# Shaping a minibinder for a bacterial FMN reductase-like protein

The surface this binder covered was a loop and two neighbouring helices on a bacterial NADPH-dependent FMN reductase-like domain-containing protein. The binder was a helical miniprotein of 72 residues. Every structure and binding outcome here was predicted by computer, and none was measured.

The target sequence: MKYLIISSGLRKQGNSWAMASLCCKRFQESGEEAELLALSDHEMPYCDGKTYVDHPTTQLFRDKVGAVQGIILATPVYNFDANSAAKNFIEITGQVWENKVVGFLCAAGGDKSYMSIMALANSLMLDFRCVIIPRFVYASSSAFSNGAVTDATVVDRIYELSDELVRFTTSLNSS

The starting binder: SEEERLRKAAEKLIEEAKKSDLDPEDKSAMFVLGNLIIKNAGNLKKALEYIKKYGSYSKIAQELYEAILKKN

A model of the two together, with the target as the first chain:
Amino acid sequence: MKYLIISSGLRKQGNSWAMASLCCKRFQESGEEAELLALSDHEMPYCDGKTYVDHPTTQLFRDKVGAVQGIILATPVYNFDANSAAKNFIEITGQVWENKVVGFLCAAGGDKSYMSIMALANSLMLDFRCVIIPRFVYASSSAFSNGAVTDATVVDRIYELSDELVRFTTSLNSS
Amino acid sequence: SEEERLRKAAEKLIEEAKKSDLDPEDKSAMFVLGNLIIKNAGNLKKALEYIKKYGSYSKIAQELYEAILKKN
């Protein structure tokens, strides 16, 4: 099984990136084939109905999503939702999300955002029949320092999500 | 006291993490370990359990753990 960890934060080395980096390293140390994709490293076209299809970044992203069975989306939470880059990434990659097993890591400013990713989770389920791991990891800004997760409970929950993702992905994709 | 020495070593670990160019996962191990040791400094058994759990991700944490034990 192959895994893709997507960091949708557009600031270099932000809090959602810190969660994604820790998660990706955990997958690799557990012997899983995993790659970290930071959207901040790429210039993504908007989903404009036409020209985005020819953009080389669109094809690169479609290839990366298409090649894996399990996906972690790590996103900053703005306005009780994922950031706009996460939504646009899904829009331009489209159908390659079909049947993926998906988990979420959320970096929020405070405790009030704990259910904010549900709109995106619903879209992935309904449009692409993704299996959503029902253990979303939320971390407030107090759980971070200097580009790193500092809270043991958040680290433990990232590890639990990683283990569940492997378990679900392996079970659903076994021949 | 041994509690005081352990707390000071953990504070040093945290300060080294803040200044380091380590990968985020190694930084996280140093921060988590330091914070848990400070929180549990009066309980050496718990502190050592956390070092075993998190110290394997960072050579700096392992070296500090060894140094703490040598200064008993």

The binder's second helix supplied most of the starting interface. Its P24 and E25 lay against the target helix carrying W17, S21, L22 and K25. Binder residues K27, S28 and N35 hydrogen-bonded to the target loop's backbone, F31 covered that loop, and V32 and L36 reached target A152. From either side, binder K18 touched target N146, while binder K53 and Y54 engaged target D156.

## 1. E25Q and F31I

The first variant combined E25Q with F31I and was predicted to bind far worse than the start. E25 had rested against target L22 and K25, and F31 against target S145, N146, A148 and T150. Losing a negative charge beside a lysine, or a flat ring over the loop, could have been responsible, but no reliable pose emerged.

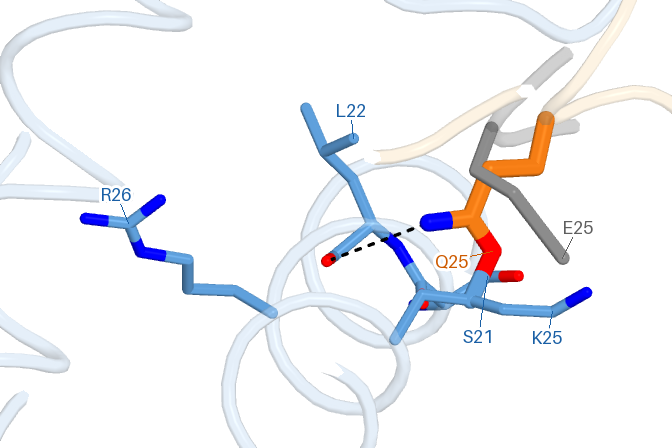
E25Q, with the old side chain gray and the new one orange, beside target S21, L22, K25 and R26 in blue. The close-ups each come from a single predicted structure, whose polar contacts are dashed; only those that persist from model to model count as bonds in the text.

## 2. S28V

With S28V, the modelled interaction got much weaker. The serine had hydrogen-bonded to the backbone of target V149, whereas the valine variant could not be placed with confidence. Valine lacks a hydroxyl and branches close to the main chain, so it probably fitted this close approach poorly.

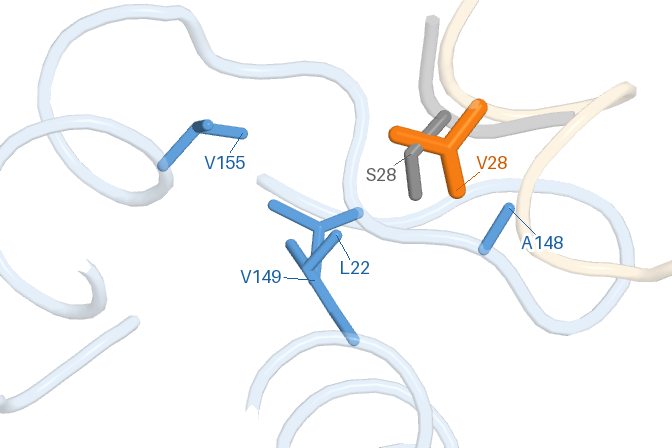
S28V laid onto the earlier pose, with target L22, A148, V149 and V155.

## 3. F31L and L36A

F31L together with L36A was expected to reduce affinity. Both mutations shrank side chains on helix 2, one over the target loop and the other against target A152, and the binding pose became uncertain. Lost packing was a plausible cause, though neither mutation could be blamed individually.

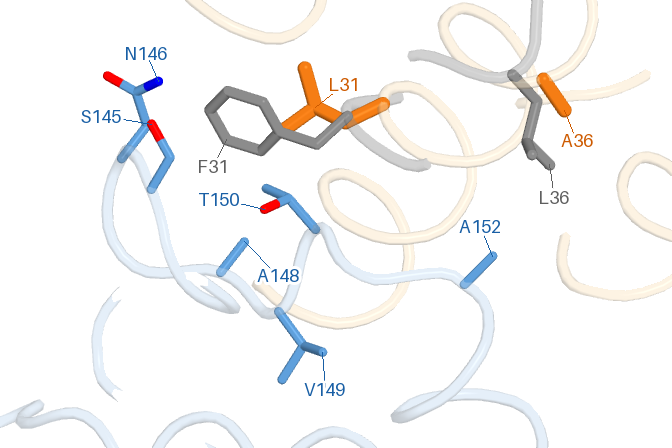
F31L and L36A near target S145, N146, A148, T150 and A152.

## 4. D23E

D23E left predicted binding essentially unchanged. Neither aspartate nor the longer glutamate made lasting contact with the target from this binder loop, and the charge stayed the same. The starting design remained the running best.

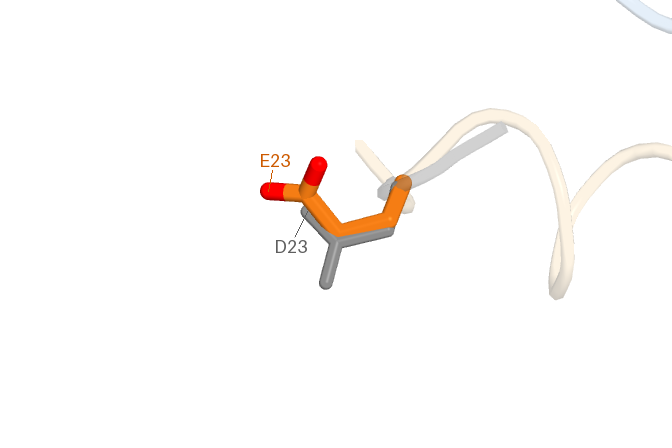
D23E, with no target residue close enough to be drawn.

## 5. E25Q and S28K

Pairing E25Q with S28K made the modelled interaction far weaker. The original residues had met target L22, K25 and the V149 backbone, while the variant had no dependable pose. A long, charged lysine may have been hard to house in the serine's place, although E25Q could also have contributed.

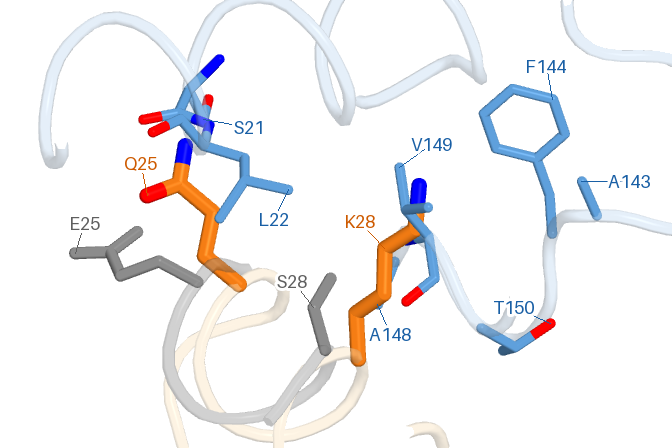
E25Q and S28K laid onto the earlier pose, among target residues including S21, L22, F144 and V149.

## 6. P24R

The P24R variant was predicted to bind much worse. Proline had nestled against target W17 and S21, and with arginine no convincing arrangement appeared. Proline suits the beginning of a helix and offers a compact nonpolar ring, so both the shape of helix 2 and its packing may have suffered.

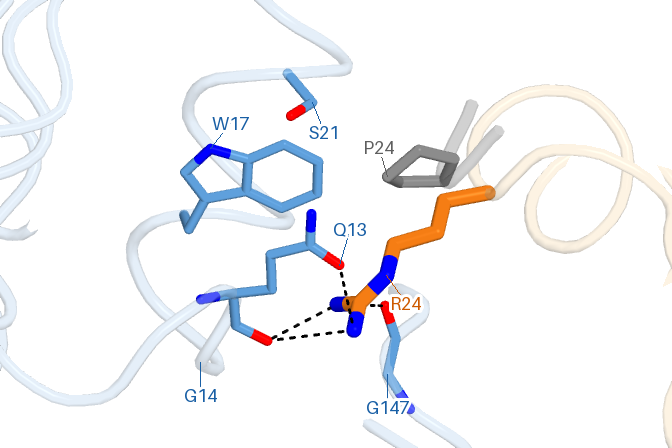
P24R beside target Q13, G14, W17, S21 and G147.

## 7. Y50K and Y57K

Y50K and Y57K, both on helix 3, were together expected to enhance affinity, and this variant became the running best. Y50 had made no steady target contact, and Y57 had only grazed target E29 and Y159. Neither lysine engaged the target consistently in this model, so the contacts did not explain the gain.

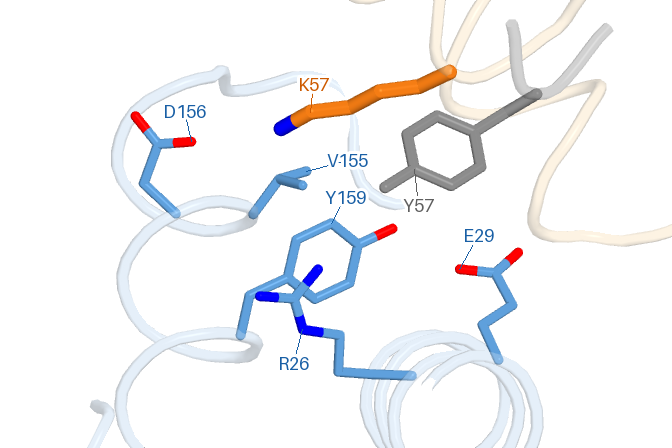
Y57K with target R26, E29, V155, D156 and Y159.

## 8. K18S and S28I

K18S with S28I was predicted to bind far worse than the running best. K18, on helix 1, had leaned on target N146, while S28 had touched target L22 and bonded to the V149 backbone. No trustworthy pose remained. Isoleucine probably shared valine's difficulty at position 28, but the effect of K18S could not be separated.

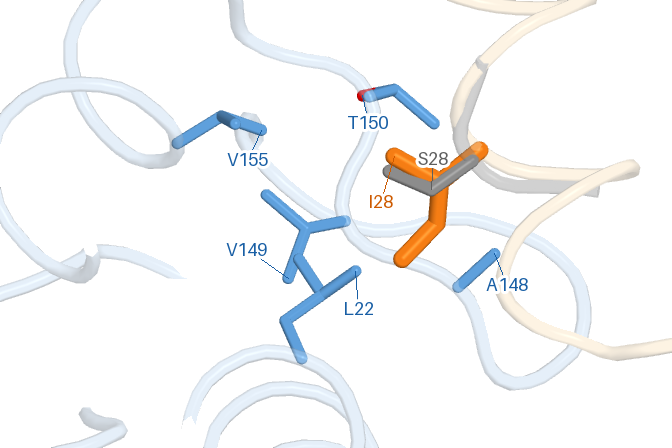
S28I laid onto the earlier pose, with target L22, A148, V149, T150 and V155.

## 9. D23Q and L36F

After D23Q and L36F, the modelled interaction got much weaker. Binder D23 had no regular partner, whereas L36 had touched target A152. That made the bulky phenylalanine the likelier cause, though the paired mutations and an uncertain pose left the question open.

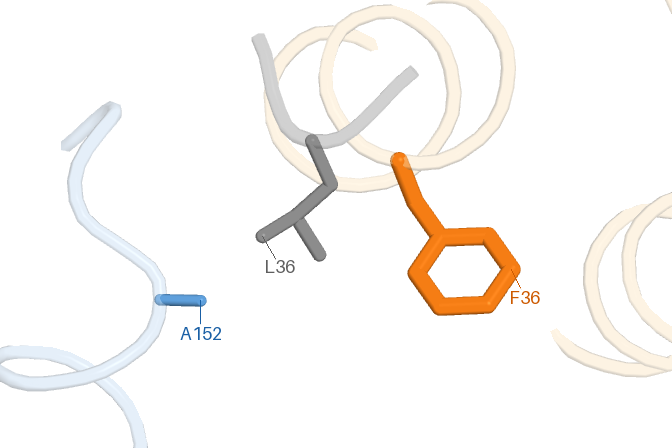
L36F beside target A152.

## 10. F31K

F31K was expected to reduce affinity sharply. In the running best, the phenylalanine covered target S145, A148 and T150, but with lysine the binder found no clear placement. A flexible, charged chain was probably a poor substitute for a broad nonpolar face.

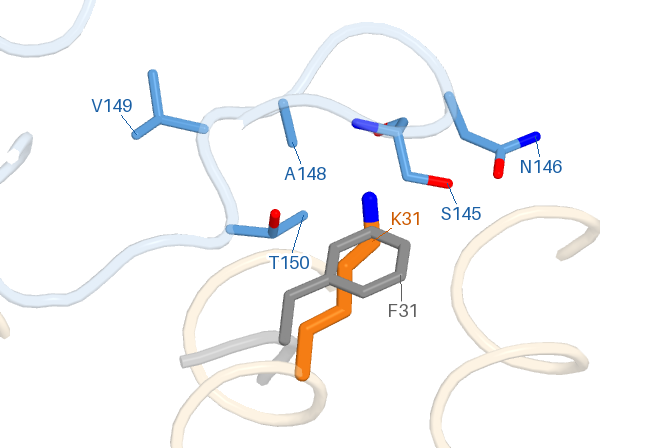
F31K laid onto the earlier pose, with target S145, N146, A148, V149 and T150.

## 11. L36E

With L36E, the modelled interaction got stronger, and the mutation joined Y50K and Y57K in the running best. Glutamate lay against target A152 just as leucine had, so no new partner accounted for the gain. Perhaps its carbon chain preserved the contact while its charged tip suited the surrounding water.

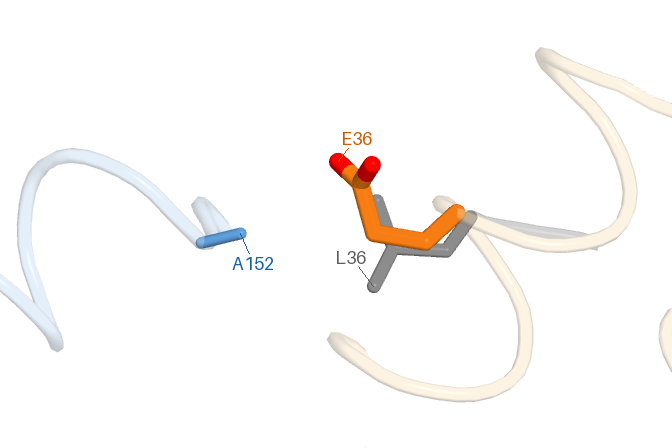
L36E beside target A152.

## 12. P24Y

The P24Y variant was predicted to bind worse. Tyrosine kept proline's contact with target W17, hydrogen-bonded to target Q13 and reached G147 and A148, but it lost target S21. The new contacts apparently did not make up for proline's compact fit or its influence on the helix.

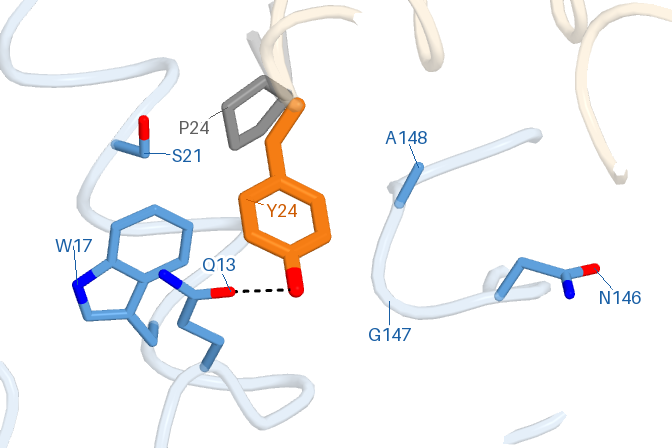
P24Y among target Q13, W17, S21, N146, G147 and A148.

## 13. Y54A

Y54A weakened the modelled interaction. The tyrosine on helix 3 had rested on target A152, whereas alanine merely brushed target V155, D156 and Y159. A salt bridge between binder K57 and target D156, present by then in the running best, also disappeared. The ring may therefore have helped position helix 3 as well as providing contact.

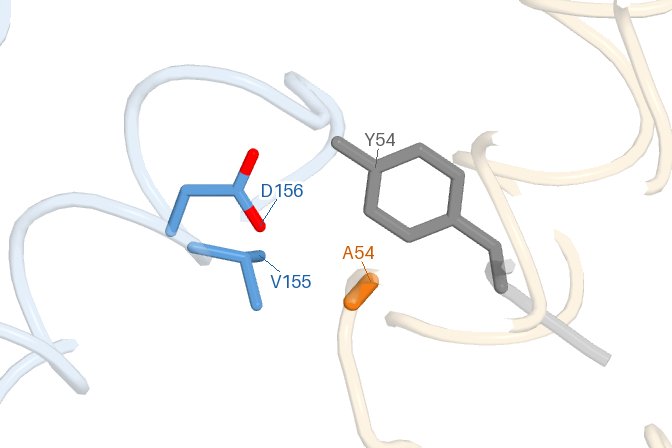
Y54A, with the old binder laid onto the new pose, near target V155 and D156.

## 14. E36F

E36F was expected to reduce affinity greatly. Glutamate had sat against target A152, and phenylalanine again left the pose unresolved, this time without a second mutation. Since leucine and glutamate had both been accommodated, the large, rigid ring seemed to be the problem.

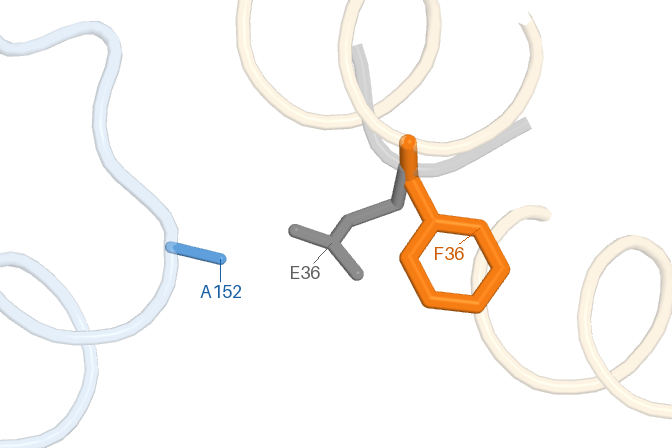
E36F beside target A152.

## 15. F31D

With F31D, the binder was predicted to bind far worse. The ring that had covered target S145, A148 and T150 gave way to a short carboxylate, and no reliable complex emerged. Both charges had now fared badly here, suggesting a need for nonpolar coverage.

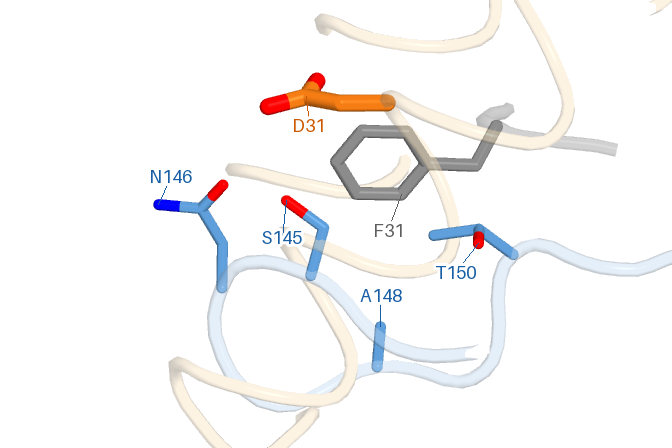
F31D laid onto the earlier pose, with target S145, N146, A148 and T150.

## 16. K57Y

K57Y made the modelled interaction stronger and was carried forward. The restored tyrosine exchanged lysine's salt bridge with target D156 for a hydrogen bond, and settled against target V155 and Y159. Binder Y54 also gained contact with target D156, while binder F31 lost target S145. Combining ring packing with a polar bond probably served this helix better than charge alone. The result also cautioned against crediting Y57K for the earlier paired gain.

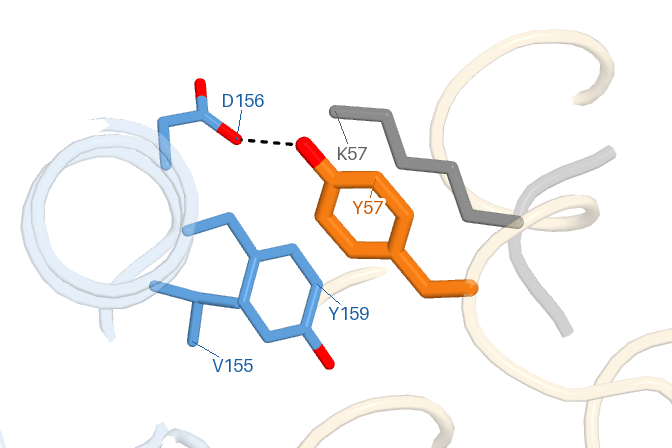
K57Y with target V155, D156 and Y159.

## What this target wants from a binder

The overall best design was variant 16, predicted to bind far better than the start. With position 57 back to tyrosine, it differed only by Y50K and L36E.

The final binder: SEEERLRKAAEKLIEEAKKSDLDPEDKSAMFVLGNEIIKNAGNLKKALEKIKKYGSYSKIAQELYEAILKKN

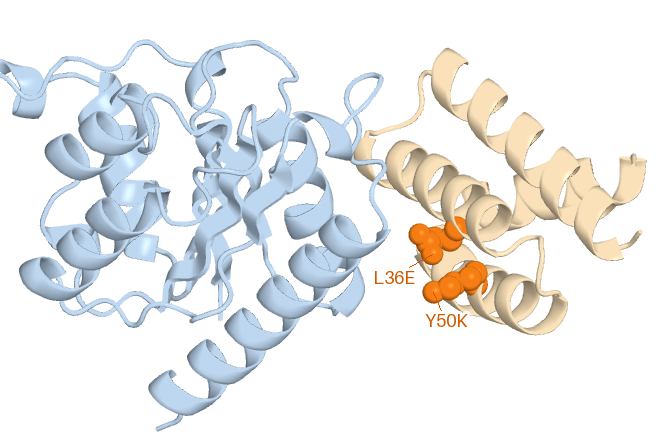
The whole final complex, with the target pale blue, the binder pale orange and the side chains that differ from the start as orange spheres.

The predictions favored a helix lying along the target loop, with binder K27, S28 and N35 hydrogen-bonding to the backbone of target N146, V149 and T150, respectively. On that helix they preferred compact proline at 24, small polar serine at 28, phenylalanine over the loop at 31, and glutamate beside target A152 at 36. Binder K18, E25 and V32 added packing, though none was mutated alone.

On helix 3, the favored arrangement surrounded target D156 with a salt bridge from K53 and hydrogen bonds from Y54 and Y57, whose rings also met the target helix. Binder K50 stayed off the interface, and its own contribution was never isolated.

The predictions argued against branched or long side chains at binder position 28, charge at 31, arginine or tyrosine at 24, phenylalanine at 36 and alanine at 54. They favored preserving the close fit along the target loop and adjusting the positions around its edge.